# Antibody Fv substitutions at the YabP interface

The target is sporulation protein YabP from Bacillota.

Target sequence: MEDKDFDGAEGHVVTITNREQVSIGGVIHVDSFDDQEIIVDTDLGTLNLKGEDLHIKQLSLDEGYLEVEGVVNSVAYSIRPKGRGERAKSLLERILR

Starting Fv, numbered sequentially along each chain: VH: QVQLVQSGAEVKKPGASVKVSCKGSGYSFTGINLHWVRQAPGQRLEWIGEINPKKGRTKYNQKFKGRVTLTVDISASTAYMELSSLRSEDTAVYYCARLNLESLYALDIWGQGTLVTVSS VL: DVVMTQSPLSLPVTPGEPASISCRSSQSLQYREGDNRLNWYLQKPGQSPQLLIYGASNRASGVPDRFSGSGSGTDFTLKISRVEAEDVGVYYCMQNVQRPYTFGQGTKVEIK

In silico complex, binder last:
């Protein structure tokens, strides 16, 4: 019997508390960070966190965990892209129709 | 291994500009802000500013506002600091350094430094 | 700007003896509870600064355990329990709680 709690969760989970704190699991890589925007790659796509006075409370890439504090304005995913060639070709096909 | 490699020493006349490069390797260049710090001979270290490489967002020490421009070339993993209207008091070693988010935002890796000499 | 003041500015030492360097700030360096944004650097002759301590008390990777940092708020101390010859250089404290980030004057540690 395993006693799971939220601190030990695996996979990609996002928790937003009071628009002041975001906990993110399944973080693969920090693509960009400053006080207005954090962009991370996750198991399920690229996550864009926008806000004000953002700062990292905790980061462990070994555990895939990120905790951010600050004013949270938005959280958005990009659709996980297909290969670059396939996306570019599909777009061109639509334009040339 | 993480490295920051800077361009070579420069000698400039007053009123000129200088552009120092800083090439990062061994880490995700866009994920970490780069900072610039200088040290005039026999003086304490002085923070110049920082840049977020992905968005190009900068913050400057007001002492240098209007004279310093920080830029990046992501495809070359290279940051640049340009300082204009040089004066003799701008003679210093200029360092780039990277921020480490897991070390409470400390500057953990520094370039080797670039000596800029301003003399007539 | 946050003014950082080190004491002493010159510290001659005998190898094997302890050394202690004080850093005081004009404002609290506490960013969050338990999070004091005070860093210590060593600049050996002819070299770039090397991070020794971050967050007041955390040793950076590869830094020997003879180096320790302590303090909070506005008063901080770097201690070297047994000074070795390779420890000579100028030690700087630095705050990264608010911009512009600022450094102390430096403490020159040298063998007497």
């Amino acid at each position: 019997m395993e006693d799971k709690d939220f601190d030990g969760a695996e996979g990609h989970v996002v928790t937003i508390t009071n628009r002041e704190q975001v906990s993110i699991g399944g973080v693969i890589h920090v693509d960009s960070f400053d006080d207005q925007e954090i962009i991370v790659d996750t198991d399920l796509g690229t996550l864009n966190l926008k806000g004000e006075d953002l700062h990292i409370k905790q980061l462990s890439l070994d555990e895939g965990y990120l905790e951010v504090e600050g004013v949270v304005n938005s959280v958005a995913y990009s659709i996980r892209p297909k290969g670059r060639g396939e996306r570019a070709k599909s777009l061109l096909e639509r334009i040339l129709r | 291994q993480v490295q920051l490699v800077q361009s070579g020493a420069e000698v400039k006349k007053p009123g000129a500009s200088v552009k120092v490069s800083c090439k990062g390797s061994g880490y995700s260049f866009t994920g970490i802000n780069l900072h610039w710090v200088r040290q005039a001979p026999g003086q304490r270290l002085e923070w110049i500013g920082e840049i977020n490489p992905k968005k190009g967002r900068t913050k400057y020490n007001q002492k240098f506002k209007g004279r310093v421009t920080l830029t990046v070339d992501i495809s070359a993993s290279t940051a640049y600091m340009e300082l204009s209207s040089l004066r003799s008091e701008d003679t210093a070693v200029y360092y780039c350094a990277r921020l480490n988010l897991e070390s409470l935002y400390a500057l953990d890796i520094w370039g080797q430094g670039t000596l800029v000499t301003v003399s007539s | 700007d946050v003014v950082m003041t080190q004491s002493p500015l010159s510290l001659p030492v005998t190898p094997g003896e302890p050394a202690s360097i004080s850093c005081r700030s004009s404002q609290s360096l506490q960013y969050r509870e338990g999070d004091n944004r005070l860093n210590w650097y060593l600049q050996k002759p002819g070299q770039s600064p090397q991070l020794l301590i971050y967050g007041a008390s955390n040793r950076a990777s590869g830094v020997p355990d003879r180096f320790s940092g302590s303090g909070s708020g506005t008063d901080f101390t770097l201690k070297i329990s047994r000074v070795e010859a390779e420890d000579v250089g100028v030690y700087y404290c630095m705050q990264n709680v608010q911009r512009p980030y600022t450094f102390g004057q430096g403490t020159k540690v040298e063998i007497k």

All structures here are predicted, and every binding outcome is computed from those models rather than measured.

## Heavy-chain loops and target residues H29 to E37

Step 1 combines heavy-chain N52D/Y105A. N52 hydrogen-bonds to target S32 and the F33 backbone and rests against D34, while Y105 contacts target F33, H55 and I56. The variant ranks far lower than the start and cannot be placed reliably. Charge repulsion near D34 and loss of the aromatic ring may both contribute.

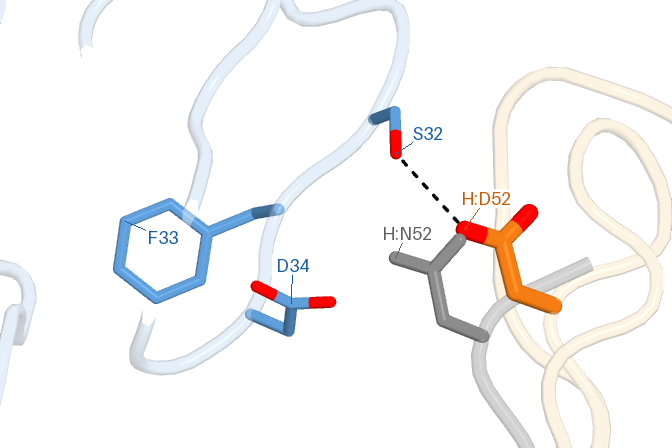
Heavy-chain N52D beside target S32, F33 and D34, with the old side chain gray, the new one orange and target residues blue. The close-ups each come from a single predicted structure, whose polar contacts are dashed; the discussion ignores those that don't recur across predictions.

Step 2 makes heavy-chain S28R, replacing a serine that hydrogen-bonds to target H29. The calculation favors it, and it becomes the running best. Arginine keeps that bond, packs against H29 and forms a salt bridge with target D31, so its reach and charge probably explain the gain. Light-chain R32 also gains contact with target K57.

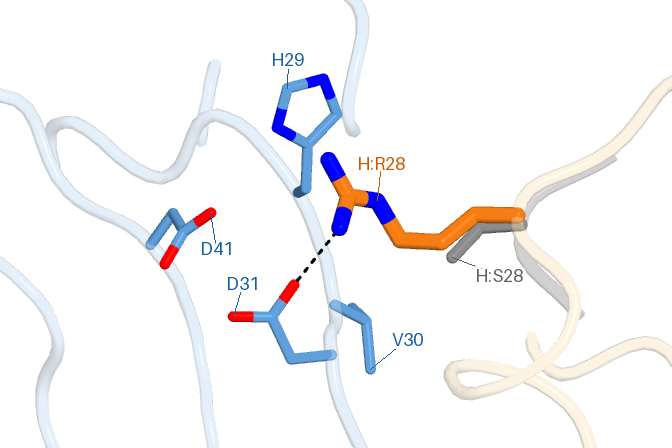
Heavy-chain S28R with target H29, V30, D31 and D41.

Step 3 joins heavy-chain G31W/N52I to light-chain Y31S. G31 shares a backbone hydrogen bond with target D31, N52 bonds to target S32, F33 and D34, and Y31 lies against target H55. Predicted binding weakens sharply, leaving no dependable model of the complex. Isoleucine cannot make asparagine's side-chain hydrogen bonds, and tryptophan may crowd the target strand.

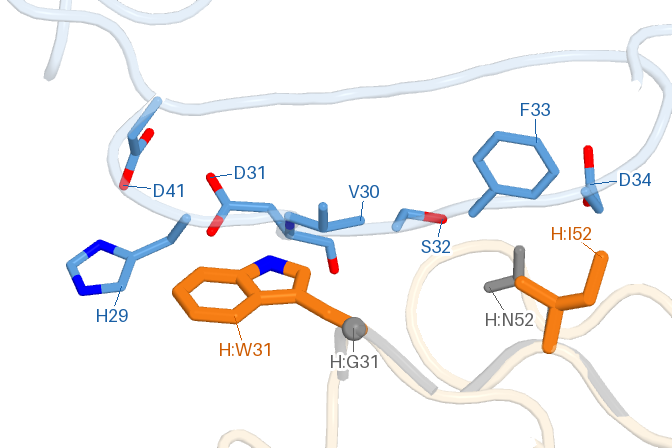
Heavy-chain G31W/N52I, overlaid on the earlier pose, near target H29 to D34.

Step 4 introduces heavy-chain R28N/N52P/R57K. Besides the R28 and N52 contacts, this involves the salt bridges from R57 to target D34 and E37. The set is strongly disfavored, and its position is uncertain. Lost polar contacts or a loop distorted by proline could be responsible.

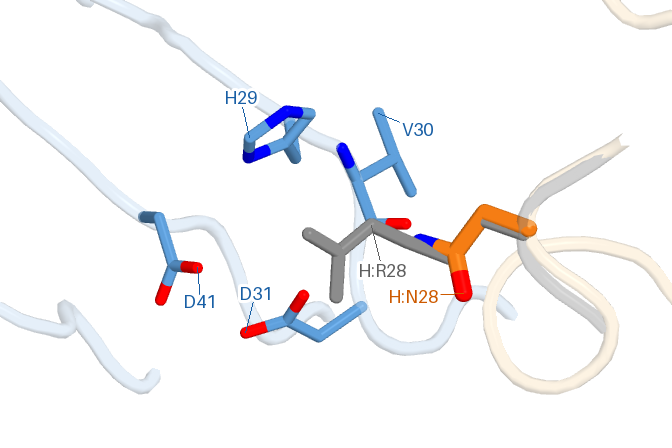
Heavy-chain R28N, overlaid on the earlier pose, near target H29 and D31.

Step 5 tests heavy-chain I32H/N33S. I32 has no consistent target contact, and N33 only grazes target F33 and D34. The pair ranks higher and is carried forward. S33 packs against target F33, H32 brushes it, and heavy-chain E102 reaches target L61, although some contacts disappear, including the heavy-chain G31 backbone bond. The fit around F33 may improve, but neither substitution is tested alone.

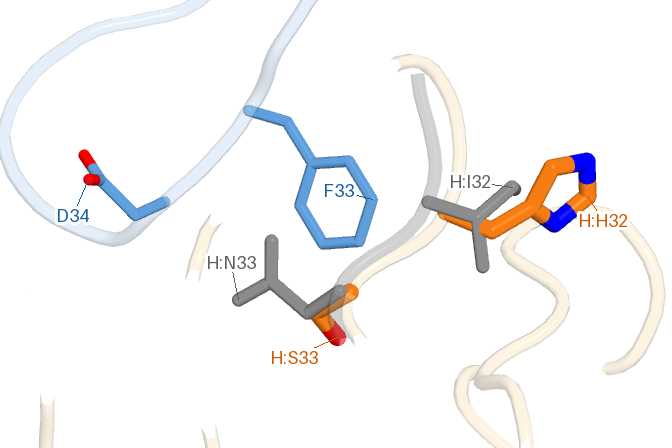
Heavy-chain I32H/N33S with target F33 and D34.

## The light chain, target H55 and the hydrophobic patch

Step 6 makes light-chain R37D, removing an arginine that packs against and hydrogen-bonds to target H55. The ranking is essentially unchanged, and R37 stays. Aspartate makes no lasting contact, suggesting that the arginine contributes little overall.

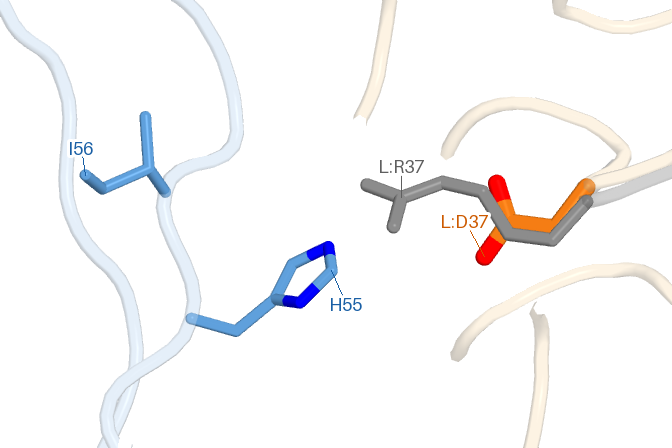
Light-chain R37D with target H55 and I56.

Step 7 combines heavy-chain T30K/L101W with light-chain R37Y, again opposite target H55. T30 hydrogen-bonds to target D31, and L101 sits in the hydrophobic patch of target V30, F33, I56 and L59. The variant ranks much lower. K30 only skims D31, W101 misses V30, and Y37 rests against H55, while heavy-chain N52 loses its bonds to target S32 and F33. The larger heavy-chain residues may push neighboring contacts apart.

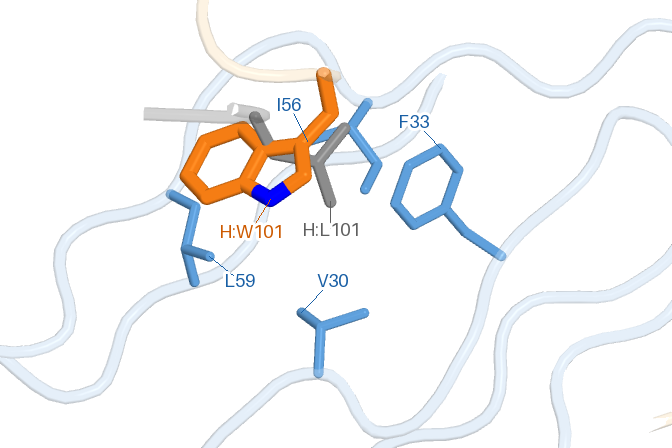
Heavy-chain L101W with target V30, F33, I56 and L59.

Step 8 pairs heavy-chain R57G/L101H with light-chain Y31F. On the target, the original residues meet D34 and E37, the hydrophobic patch, and H55, respectively. The calculation strongly disfavors the combination and yields no reliable placement. Removing salt bridges while putting a polar ring into a nonpolar site is a plausible cause.

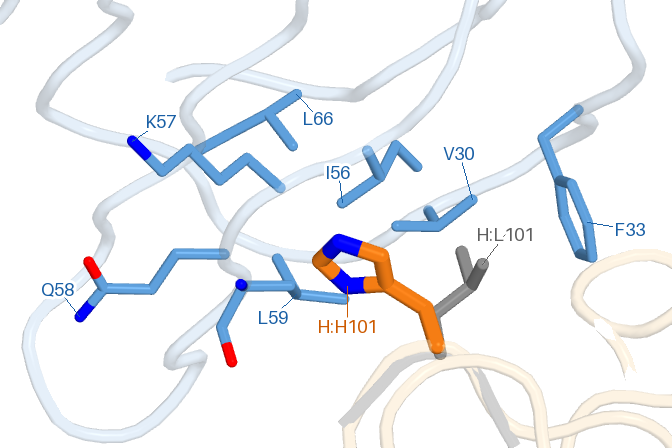
Heavy-chain L101H, overlaid on the earlier pose, near target V30, F33, I56 and L59.

Step 9 introduces light-chain R32Y/D35N/R37Y. R32 forms a salt bridge with target E69, D35 grazes target H55, and R37 bonds to that histidine. The set is predicted to strengthen binding greatly and becomes the running best. Y37 packs against and hydrogen-bonds to H55, N35 brushes target K57, and Y32 has no regular partner. These contacts do not explain so large a gain, and no single substitution can take the credit.

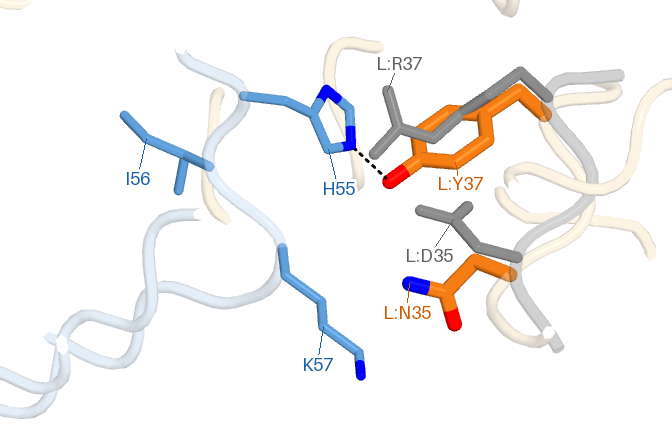
Light-chain D35N/R37Y with target H55, I56 and K57.

Step 10 combines heavy-chain G31D with light-chain N35D. G31 now lightly touches target V30, D31 and F33, as N35 does target K57. The result ranks far lower, with no trustworthy geometry. Because earlier designs accommodate light-chain D35, the likelier cause is the new heavy-chain aspartate near target D31.

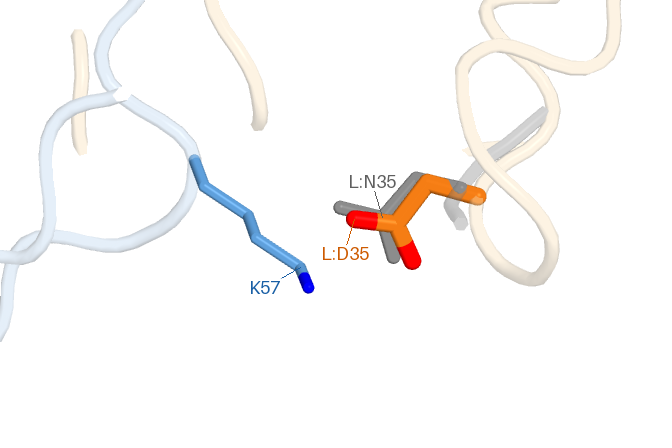
Light-chain N35D, overlaid on the earlier pose, near target K57.

## The target's acidic stretch

Step 11 joins heavy-chain K54H/R57K to light-chain Y37D. K54 lies against target S32, R57 bridges target D34 and E37, and Y37 engages target H55. Predicted binding is much weaker. H54 hydrogen-bonds to S32 and E37, but K57 bridges only D34, light-chain D37 loses hold of H55, and heavy-chain N52 loses its bonds to S32 and D34. The new bonds apparently cannot offset these losses.

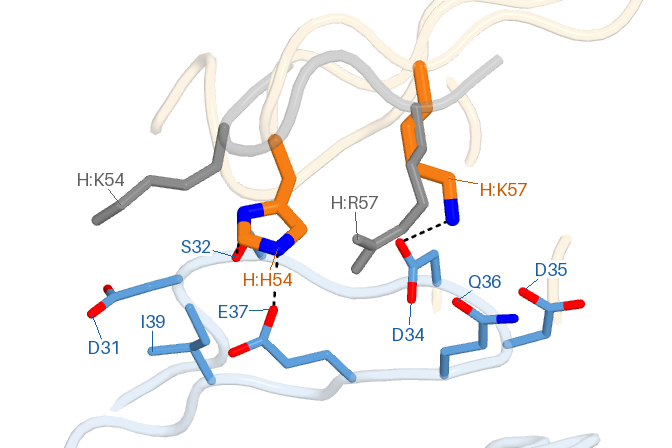
Heavy-chain K54H/R57K with target S32, D34, Q36 and E37.

Step 12 makes heavy-chain R28H/S33Y/N52W. R28 contacts target H29 and D31, S33 meets target F33, and N52 bonds along target S32 to D34. The variant is heavily disfavored and has no well-defined placement. Large rings at positions 33 and 52 probably lack room.

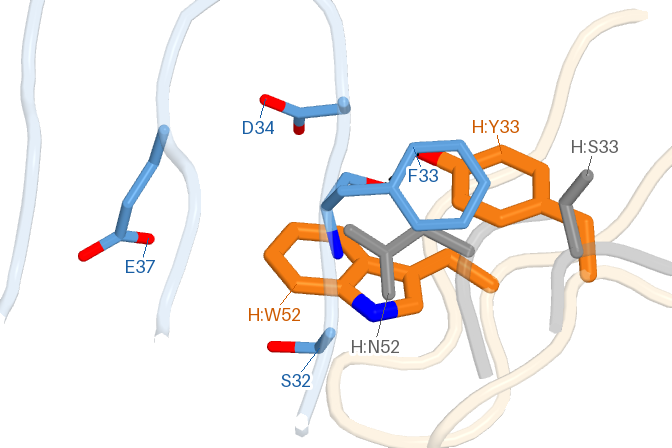
Heavy-chain S33Y/N52W with target S32, F33, D34 and E37.

Step 13 applies heavy-chain R28S alone, replacing the arginine that packs against target H29 and pairs with D31. It ranks far below the running best. Serine merely grazes target V30, supporting the inference that length and positive charge matter here.

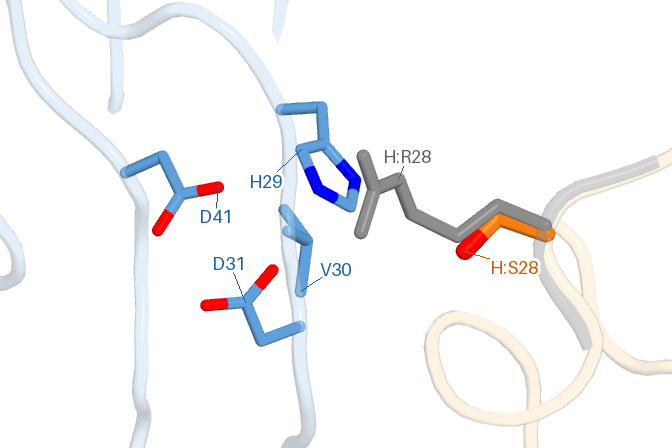
Heavy-chain R28S with target H29, V30 and D31.

## The third heavy-chain loop and flanking contacts

Step 14 tests heavy-chain S33F/L99Y/E102Y. S33 and L99 both contact target F33, while E102 lies against target L59 and L61 and bonds to the L61 backbone. The calculation strongly disfavors the set, and the complex is unresolved. The added rings may overfill the space around target F33 and L59.

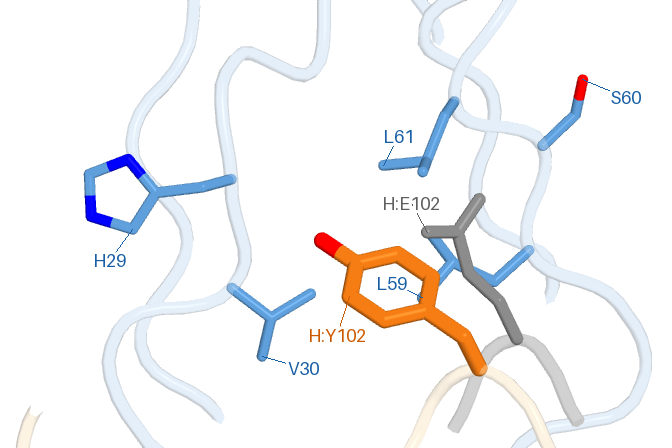
Heavy-chain E102Y with target L59, S60 and L61.

Step 15 combines heavy-chain R28S/N52D/Y105I. R28 and N52 engage the target as in step 12, and Y105 contacts target H55 and I56, bonding to the latter's backbone. The variant ranks much lower. The Fv shifts, S28 loses contact, and D52 hydrogen-bonds only to target S32. I105 packs against target F33, H55 and I56 without the backbone bond. R28S is costly alone, so the others' contributions remain unclear.

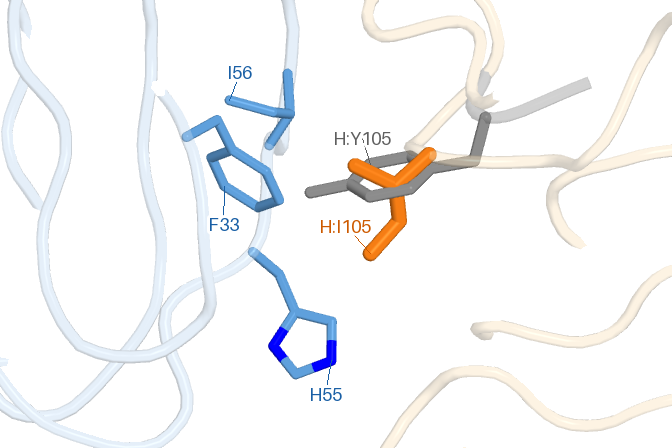
Heavy-chain Y105I with target F33, H55 and I56.

Step 16 pairs heavy-chain L104P with light-chain Y31F. L104 makes glancing contact with target K57, and Y31 rests against target H55. The pair is predicted to weaken binding greatly, and no reliable arrangement emerges. Proline may reshape the loop, although loss of the tyrosine hydroxyl could also matter.

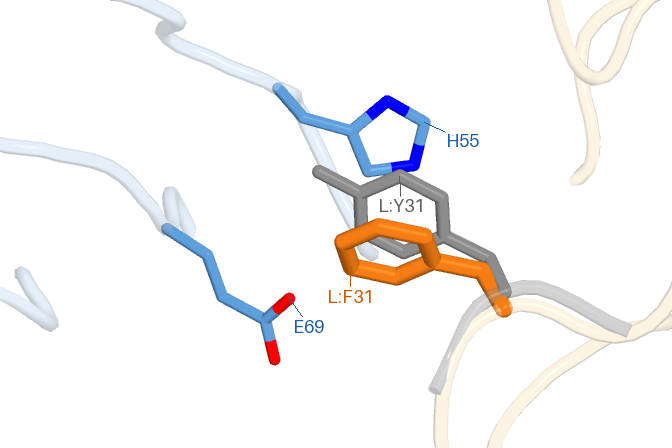
Light-chain Y31F, overlaid on the earlier pose, near target H55 and E69.

Step 17 makes heavy-chain R28T, again replacing the partner of target H29 and D31. It is strongly disfavored. Threonine has no consistent target contact, probably because it is short and uncharged, like serine.

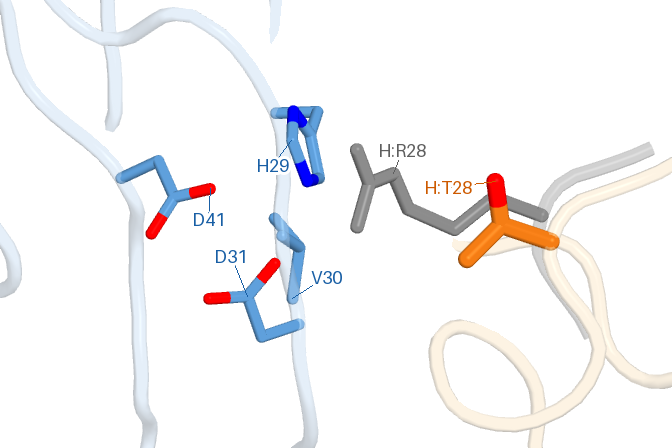
Heavy-chain R28T with target H29, V30 and D31.

## The whole interface

The best design overall comes from step 9 and ranks far higher than the start, with a confidently predicted interface. It carries heavy-chain S28R/I32H/N33S and light-chain R32Y/D35N/R37Y.

Final Fv: VH: QVQLVQSGAEVKKPGASVKVSCKGSGYRFTGHSLHWVRQAPGQRLEWIGEINPKKGRTKYNQKFKGRVTLTVDISASTAYMELSSLRSEDTAVYYCARLNLESLYALDIWGQGTLVTVSS VL: DVVMTQSPLSLPVTPGEPASISCRSSQSLQYYEGNNYLNWYLQKPGQSPQLLIYGASNRASGVPDRFSGSGSGTDFTLKISRVEAEDVGVYYCMQNVQRPYTFGQGTKVEIK

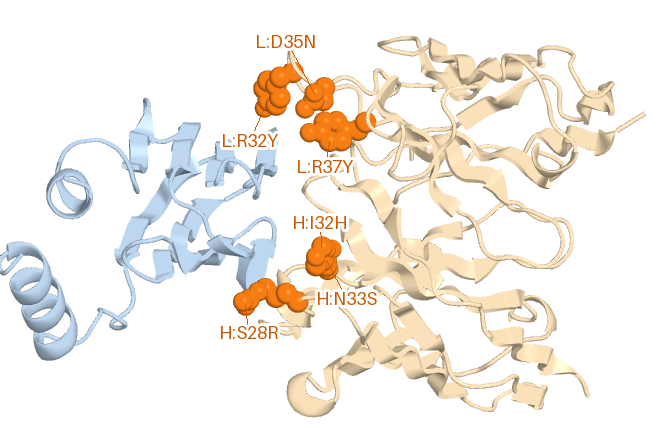
The final complex, with the target pale blue, the binder pale orange and side chains that differ from the start as orange spheres.

The predictions favor positive side chains along the target's acidic stretch. The clearest evidence is for heavy-chain R28, opposite target H29 and D31. Heavy-chain K55, R57 and K59 supply further salt bridges to target D34, D35 and E37, while the compact polar residues T30 and N52 on the same chain bond to the target backbone.

Around target F33 and the hydrophobic patch, the favored heavy chain has a small S33, aliphatic L99 and L101, and E102 and Y105 bonding to nearby target backbone. The favored light chain sets the aromatic rings of Y31 and Y37 against target H55.

The calculation argues directly against serine or threonine at heavy-chain position 28. It also disfavors variants that replace heavy-chain N52 or R57, add bulk at heavy-chain positions 31, 33 or 101, or put proline into the contact loops, although that evidence comes only from combined substitutions.